# Changing an antibody against translation initiation factor IF-1

A tyrosine sits in a surface loop of translation initiation factor IF-1, between a proline and an aspartate. That loop and the strands beside it formed the site for the antibody Fv followed here. All structures and outcomes below were computed rather than measured, so they remain unverified predictions.

Target sequence: MPKDDHIEFDGVVTEVLTGGMFRVKVDDDHLVIAHLAGKMRKFRIKVVLGDRVKVAVSPYDPNRGRIVYRVR

Starting antibody: VH: EVQLVQSGAEVKKPGESLKISCKGSGYTSTIFLIGWVRQMPGKGLEWMGMIIEHYDVIRYSPSFQGQVTISADKSITTAYLQWSSLKASDTAMYYCARQPIGPKHKDFHPWGQGTLVTVSS VL: DIVMTQTPLSSPVTLGQPASISCRSSQSLVNDFGDNMLSWLQQRPGQPPRLLIYKASNRESGVPDRFSGSGAGTDFTLKISRVEAEDVGVYYCMQLLKLPPTFGGGTKVEIK

In silico complex, binder last:
């Protein structure tokens, strides 16, 4: 990713949604609806309720994002 | 009602330092982003950079990287724009504007009233 | 940087008549979720800019319904169905897809 247009946040998956989507809590006031990034799907990384993740978020659409990493 | 109130107009000489402020009030969210926009006399709008003080995130336009410093004081909900050495070409109107983060979806609302900076010898 | 091109540069309009402002971007403004990340701002003489339209077509609270936004991808339009005296000013489009956010050059609307 040659430009860092997005901001990465640590968060916790609070809900597994339909369509491959997840609700991620970054902060009490900041919830993000996210899909898995393509690299995570390529490596068959699964994300479940309660997982700690990194989510990439545009500051211009801050309630939507991509899960880019699962924290062990 | 959310409001952004900027510090007053400044008249400066080249080489002097300056720090102008943008104070927010009436927020219902604890997380907000302040962007800075320059408008040179008779010209359009230019984005300079932004800060999200809650997350300690600062981003600059490539055109302004190294030319200004953006900072904030979380305790008084105030963002700052600062020059270490002003040039005559810095003469302009400077606006701050809120950029939402979190569940709110509005972009660049509200705007501060502007701070006119005049730099002349 | 995404270049934003506005036309016309000036739009003198008879009171009560429509005005139409075009904005074209150098690349698509559609994000991963299908939203068009384009806003329209109004700057009345001597005032700061004011948000009119966000995500191409959504009117901000308190903005009269004579303002409407349309378009997608790279081509966007702001329309004022019946220009009023208070609509005099400069209108800017702004992309919010990629850093840095960038503005069109502005369109001056004035009463002739």
């Amino acid at each position: 990713m040659p430009k860092d247009d997005h901001i990465e946040f640590d968060g916790v998956v609070t809900e597994v949604l339909t369509g491959g989507m997840f609700r991620v809590k970054v902060d009490d006031d900041h919830l993000v609806i996210a899909h898995l990034a393509g690299k995570m799907r390529k490596f068959r990384i699964k994300v479940v309720l309660g997982d700690r993740v990194k989510v990439a978020v545009s500051p211009y659409d801050p309630n939507r994002g991509r899960i880019v990493y699962r924290v062990r | 009602e959310v409001q952004l109130v900027q510090s007053g107009a400044e008249v400066k000489k080249p080489g002097e330092s300056l720090k102008i402020s943008c104070k927010g009030s009436g927020y219902t969210s604890t997380i907000f982003l302040i962007g800075w926009v320059r408008q040179m006399p008779g010209k359009g709008l230019e984005w300079m950079g932004m800060i999200i003080e809650h997350y300690d995130v600062i981003r600059y336009s490539p055109s302004f990287q190294g030319q200004v410093t953006i900072s904030a004081d979380k305790s008084i909900t105030t963002a700052y724009l600062q020059w270490s050495s002003l040039k005559a070409s810095d003469t302009a109107m400077y606006y701050c504007a809120r950029q939402p983060i979190g569940p709110k979806h509005k972009d660049f609302h509200p705007w501060g009233q502007g701070t006119l900076v005049t730099v002349s010898s | 940087d995404i270049v934003m091109t506005q036309t016309p540069l000036s739009s003198p309009v008879t009171l009560g008549q429509p005005a139409s402002i075009s904005c074209r971007s150098s690349q698509s403004l559609v994000n991963d979720f299908g939203d068009n990340m384009l806003s329209w701002l109004q700057q009345r003489p001597g005032q700061p800019p004011r948000l009119l339209i966000y995500k191409a077509s959504n009117r901000e609270s308190g903005v009269p319904d004579r303002f409407s936004g349309s378009g997608a991808g790279t081509d966007f339009t702001l329309k004022i169905s019946r220009v009023e005296a208070e609509d005099v000013g400069v209108y800017y489009c702004m992309q919010l897809l990629k850093l840095p956010p960038t503005f069109g050059g502005g369109t001056k609307v004035e009463i002739k």

Numbering runs sequentially along each chain. Antibody residues are labelled heavy or light, and all others belong to the target. In the starting model, light CDR3 lay against the target's Tyr60, light CDR1 reached toward His35 and Arg64, and the heavy loops covered the region around Asp27 and His30. A script made each candidate by changing the running best.

Candidate 1 combined heavy p.Ile101Phe with light p.Phe33Asp. The isoleucine, in CDR3, had rested against His30 and Pro62, and the phenylalanine, in CDR1, against His35, Arg64 and Gly65. With these changes, the antibody was predicted to bind more loosely. The model could not place it reliably, so its new contacts were unknown. Added bulk on the heavy chain or the lost ring on the light chain could have been responsible.

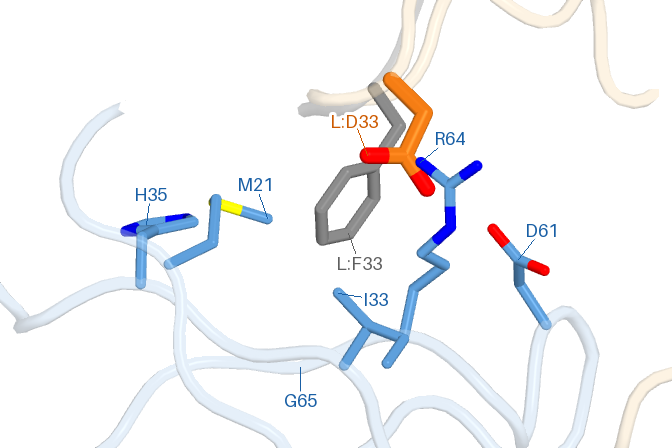
Light p.Phe33Asp is overlaid on the earlier pose near His35, Arg64 and Gly65, with the old side chain gray, the new one orange and target residues blue. Here and below, any dashes link polar atoms that lie close in one sampled model; the text follows the consensus of the predictions, so the two can differ.

Candidate 2 paired light p.Phe33Val with light p.Leu99Arg, replacing the ring beside His35 and a CDR3 leucine that touched Asp5 and Tyr60. For this pair, predicted binding got much worse, and no dependable pose emerged. An arginine might seem a natural partner for Asp5, but any attraction apparently failed to make up for replacing two large hydrophobic side chains.

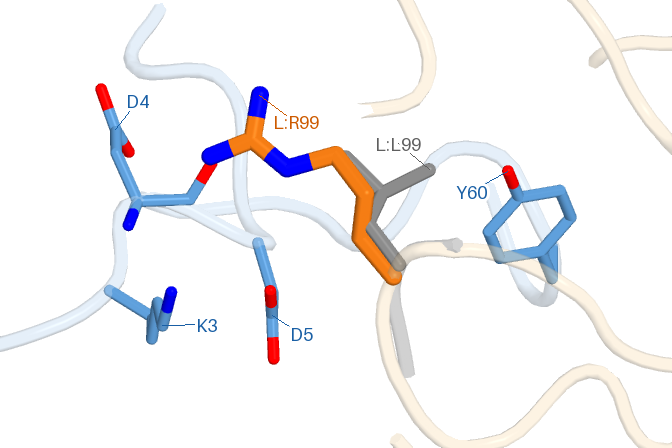
Light p.Leu99Arg is overlaid on the earlier pose near the target's Asp4, Asp5 and Tyr60.

Candidate 3 carried heavy p.Gly102Leu and light p.Phe33Leu. The CDR3 glycine had brushed Asp29, His30, Pro62 and Asn63, while the phenylalanine had lain against His35, Arg64 and Gly65. The changes yielded an antibody expected to grip far less firmly, with an uncertain pose. Leucine may have crowded the glycine's space, stood in poorly for the flat ring, or both.

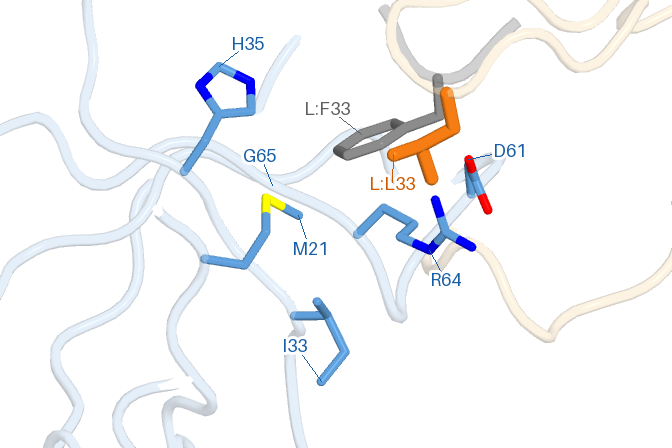
Light p.Phe33Leu is superimposed on the earlier pose beside the target's His35, Arg64 and Gly65.

Candidate 4 made one change, light p.Asp32Lys, at a CDR1 aspartate that formed a salt bridge with Arg66. This antibody was predicted to bind more loosely. Its position on the target was unresolved, but the charge reversal probably turned an attraction to the arginine into a repulsion.

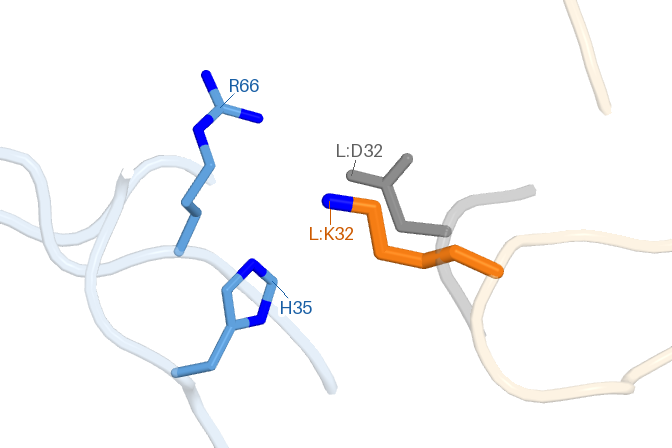
Light p.Asp32Lys is shown with the target's His35 and Arg66.

Candidate 5 joined light p.Phe33Gln to light p.Leu99Phe, removing the ring by His35 and Arg64 and adding one where leucine had met Asp5 and Tyr60. Here, computed binding got much worse, and the model offered no trustworthy contacts. A flexible, polar glutamine may have packed poorly, though the larger residue at light position 99 could also have contributed.

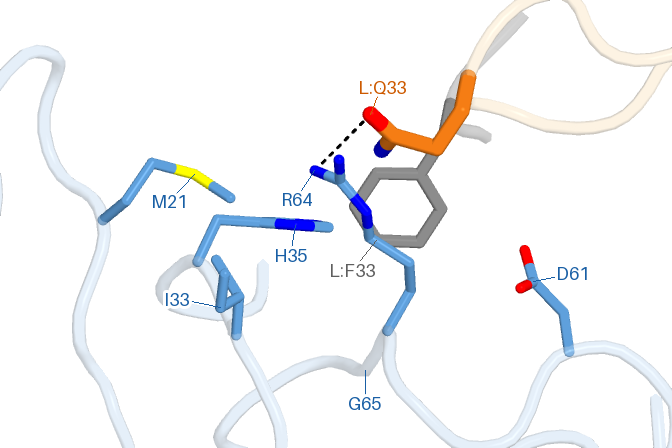
Light p.Phe33Gln is shown among the target's Met21, Ile33, His35 and Arg64.

Candidate 6 altered CDR3 with heavy p.Pro103Ile and heavy p.Lys104Met. The proline had only grazed Asp29 and Asn63, and the lysine had no consistent partner. The pair yielded a weaker predicted grip and no reliable pose. Such sparse contacts did not explain the loss, although loop shape or charge may have mattered.

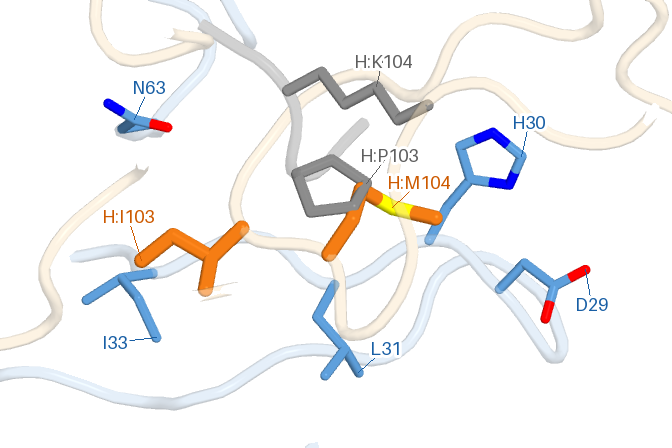
Heavy p.Pro103Ile and p.Lys104Met appear near the target's Asp29, His30 and Asn63.

Candidate 7 carried light p.Phe33Ile alone, at the ring that met His35, Arg64 and Gly65. The antibody was predicted to bind more loosely and could not be placed with confidence. This time the loss belonged to a single change. Since isoleucine is also hydrophobic, the patch likely favored the reach and flat face of an aromatic ring, which can lie along histidine and arginine side chains.

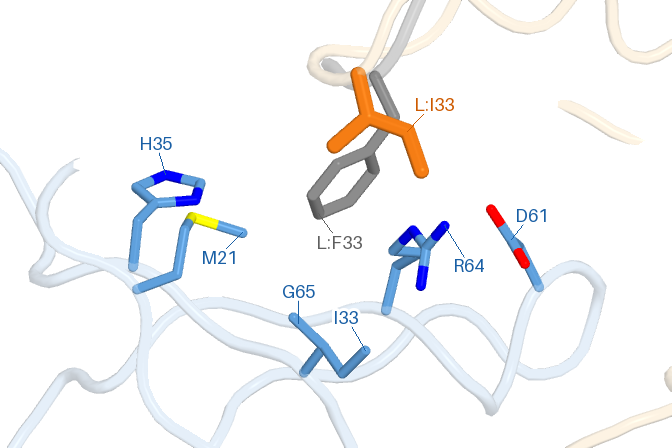
Light p.Phe33Ile is shown with the target's His35, Arg64 and Gly65.

Candidate 8 combined heavy p.Met50Asn, at a CDR2 residue touching Pro59, with light p.Pro101Trp, at a CDR3 residue touching Tyr60. When it came to this pair, modelled binding got much worse, leaving no dependable pose. A shorter, polar asparagine may have given up hydrophobic packing, and tryptophan may have been too large for the space beside the tyrosine.

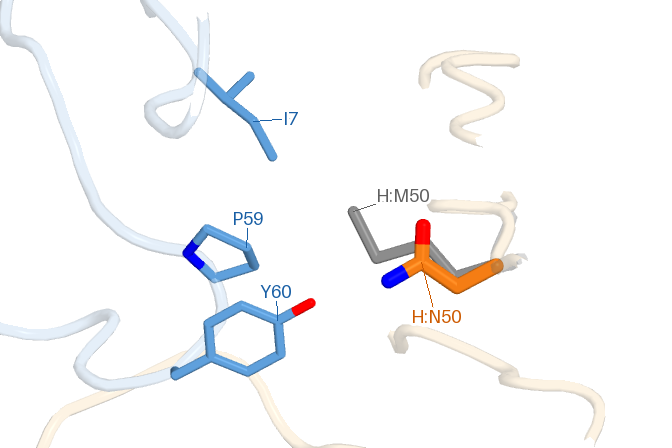
Heavy p.Met50Asn is overlaid on the earlier pose near the target's Ile7, Pro59 and Tyr60.

Candidate 9 introduced heavy p.Gln99Trp at a CDR3 glutamine that just reached Tyr60. It yielded an antibody expected to grip about as firmly as the running best. The tryptophan found no lasting contact with the target, which suggested that size alone added little here.

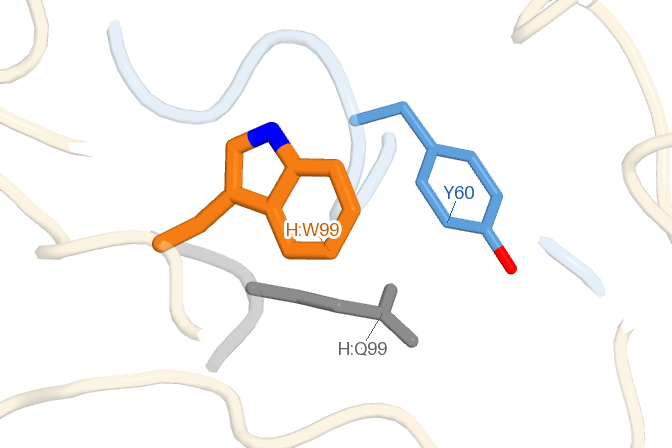
Heavy p.Gln99Trp is shown with the target's Tyr60.

Candidate 10 brought together heavy p.Met50Val and heavy p.Gly102Ser. The methionine had leaned on Pro59, and the glycine had skimmed Asp29, His30, Pro62 and Asn63. This antibody was predicted to bind more loosely, with no settled pose. Valine may have been too short, or even serine too much in glycine's place. The starting design remained the running best.

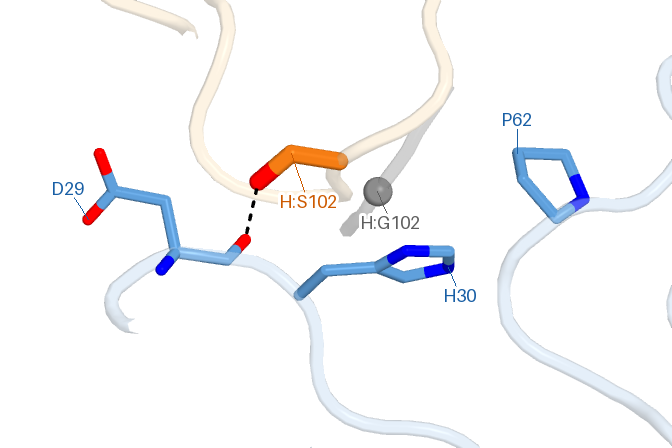
Heavy p.Gly102Ser appears beside the target's Asp29, His30 and Pro62.

Candidate 11 paired heavy p.Gln99Lys with heavy p.Pro103Ile. Both old residues had made only glancing contact, the glutamine with Tyr60 and the proline with Asp29 and Asn63. With this pair, predicted binding got much better. Heavy Lys99 packed against Tyr60 and Pro62, heavy Ile103 brushed Asn63, and heavy Tyr55 gained packing against His30. Lysine's long, flexible hydrocarbon stem plausibly fitted against the target's rings where tryptophan had not, but neither change was tested alone. Both were carried forward in the new running best.

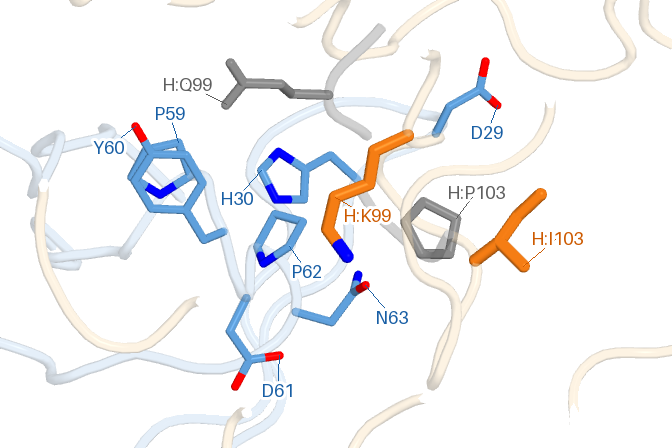
Heavy p.Gln99Lys and p.Pro103Ile are shown with the target's Tyr60, Pro62 and Asn63.

Candidate 12 added light p.Leu99His. In the running best, that leucine lay against Asp5 and made a backbone hydrogen bond to it. The change yielded a firmer predicted grip. Histidine preserved those interactions while also packing against Tyr60 and hydrogen bonding to it. A compact polar ring probably suited tyrosine, which offers both an aromatic surface and a hydroxyl group. This change joined the running best.

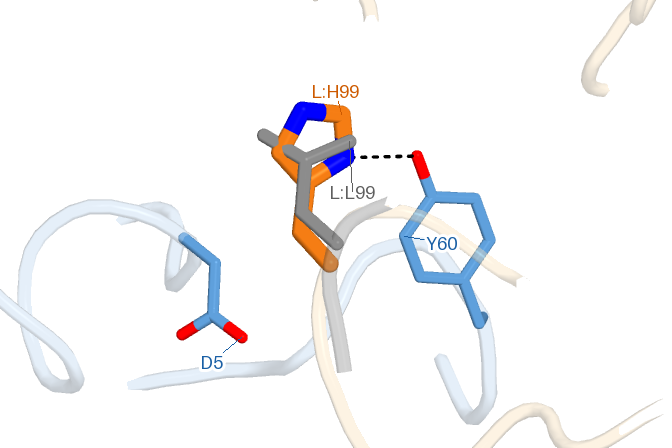
Light p.Leu99His is shown with the target's Asp5 and Tyr60.

Candidate 13 changed both CDR1 loops, through heavy p.Ile31Ala and light p.Asp35Glu. The isoleucine had touched Asp27 and Asp29, while the aspartate had formed a salt bridge with Arg64 close to the like-charged Asp61. The antibody was predicted to bind much like the running best, and neither change was kept. Glutamate retained both the attraction and the likely repulsion. Alanine lost steady contact, heavy Thr30 lost its hydrogen bond to Asp29, and light Phe33 no longer packed against Gly65, hinting that these contacts were dispensable or offset.

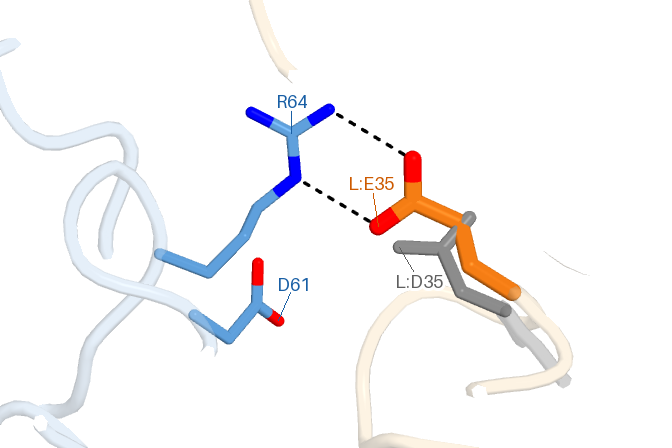
Light p.Asp35Glu is shown with the target's Asp61 and Arg64.

Candidate 14 repeated light p.Asp35Glu, beside Asp61 and Arg64, with heavy p.Lys104Met, at a lysine lacking any regular target contact. For these changes, computed binding stayed about where it was, and the running best stood. Methionine found no partner either, and glutamate kept the same charged neighbors, so the interface probably changed little.

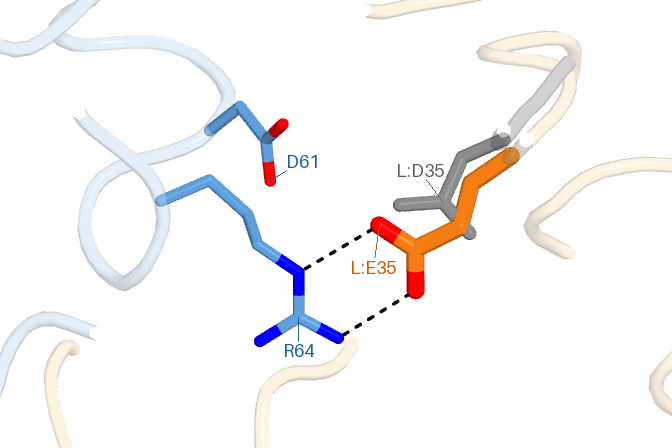
The target's Asp61 and Arg64 are drawn around light p.Asp35Glu.

Candidate 15 combined heavy p.Ile31Val with light p.Leu97Pro. The isoleucine had rested on Asp27 and Asp29, and the CDR3 leucine had grazed Asp5 and Ser58. The pair yielded a far weaker predicted grip. Valine still touched Asp29, but proline made no stable contact. Farther away, heavy Lys99 lost its packing against Pro62, and light Lys55 lost its salt bridge to Asp61. Because alanine had been tolerated at heavy position 31 in another pairing, proline was the likelier culprit, perhaps distorting light CDR3 through its constrained backbone.

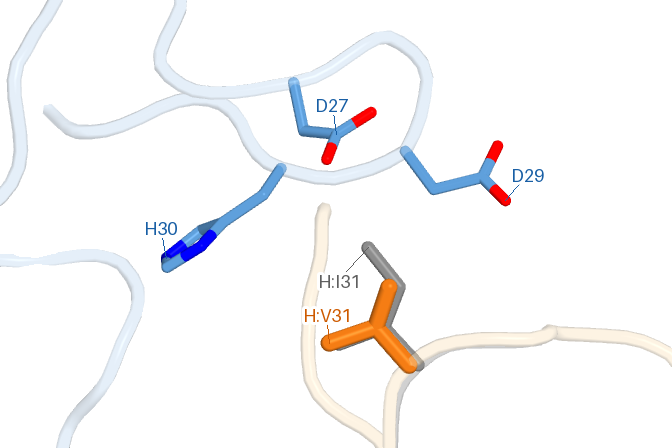
Heavy p.Ile31Val appears near the target's Asp27, Asp29 and His30.

Candidate 16 carried heavy p.Ile101Gln and light p.Leu97Met, replacing the isoleucine against His30 and Pro62 and the leucine that skimmed Asp5 and Ser58. This antibody was expected to bind about as tightly as the running best, and was not retained. Glutamine kept the Pro62 packing and made backbone hydrogen bonds with His30 and Asn63, while methionine only brushed Asp5. Meanwhile, heavy Trp47 lost its packing against Tyr60, as did heavy Tyr55 against Val26. The gains and losses may have cancelled.

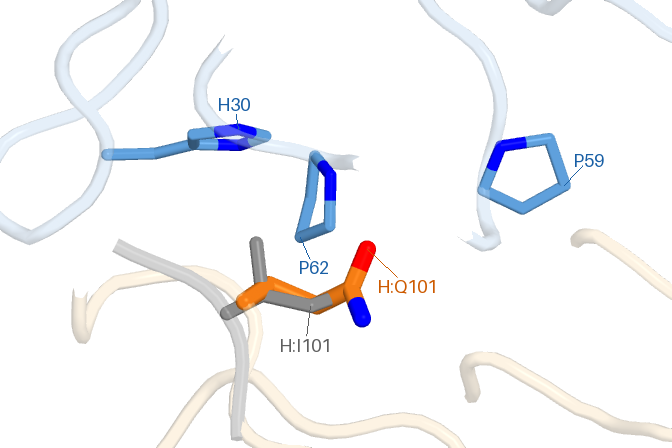
Heavy p.Ile101Gln is shown with the target's His30, Pro59 and Pro62.

Candidate 17 made the change heavy p.Tyr55His in CDR2, where tyrosine lay against Phe9, Val26 and His30 and hydrogen bonded to His30. With this change, predicted binding got worse. Histidine kept the hydrogen bond and the Phe9 contact but no longer packed against Val26 or His30. The larger ring's coverage therefore seemed to matter beyond the hydrogen bond alone.

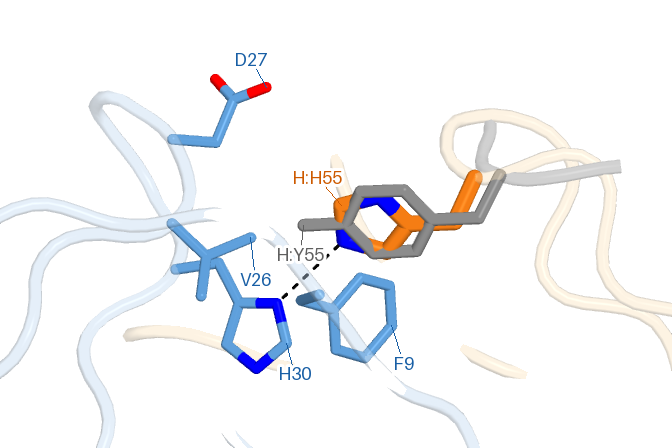
Heavy p.Tyr55His is shown among the target's Phe9, Val26 and His30.

The best design overall was candidate 12, which carried heavy p.Gln99Lys, heavy p.Pro103Ile and light p.Leu99His. It was predicted to bind far better than the starting antibody, and its interface was modelled with confidence.

Final antibody: VH: EVQLVQSGAEVKKPGESLKISCKGSGYTSTIFLIGWVRQMPGKGLEWMGMIIEHYDVIRYSPSFQGQVTISADKSITTAYLQWSSLKASDTAMYYCARKPIGIKHKDFHPWGQGTLVTVSS VL: DIVMTQTPLSSPVTLGQPASISCRSSQSLVNDFGDNMLSWLQQRPGQPPRLLIYKASNRESGVPDRFSGSGAGTDFTLKISRVEAEDVGVYYCMQLLKHPPTFGGGTKVEIK

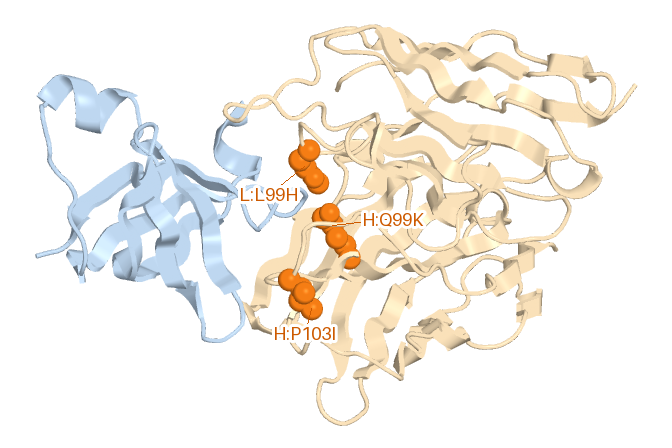
The final complex is shown with the target pale blue, the antibody pale orange and the side chains that differ from the start as orange spheres.

Taken together, the predictions favored a binder that surrounded the target's Tyr60 with well-fitted side chains. Histidine at light position 99 supplied both packing and a hydrogen bond. Lysine at heavy position 99, introduced with heavy Ile103, lay against Tyr60 and Pro62. Heavy Leu33, heavy Trp47, heavy Met50, light Leu96 and light Pro101 completed a largely hydrophobic surround for the tyrosine.

On the neighboring strands, the predictions favored large aromatic rings: light Phe33 on the patch around His35 and Arg64, and heavy Tyr55 across Phe9, Val26 and His30. They preferred aspartate to lysine at light position 32, although its final partner was His35 rather than Arg66. The best model also paired light Lys55 with Asp61 and an acidic residue at light position 35 with Arg64.

The clearest changes to avoid, each predicted to weaken binding alone, were replacing light Phe33 with a branched aliphatic residue, shrinking heavy Tyr55 to histidine and reversing the charge of light Asp32. Paired changes argued more tentatively against shortening heavy Met50, adding a side chain at heavy Gly102, or placing proline at light position 97 or tryptophan at light position 101. Heavy positions 31, 101 and 104 appeared to tolerate some changes, though with no predicted gain.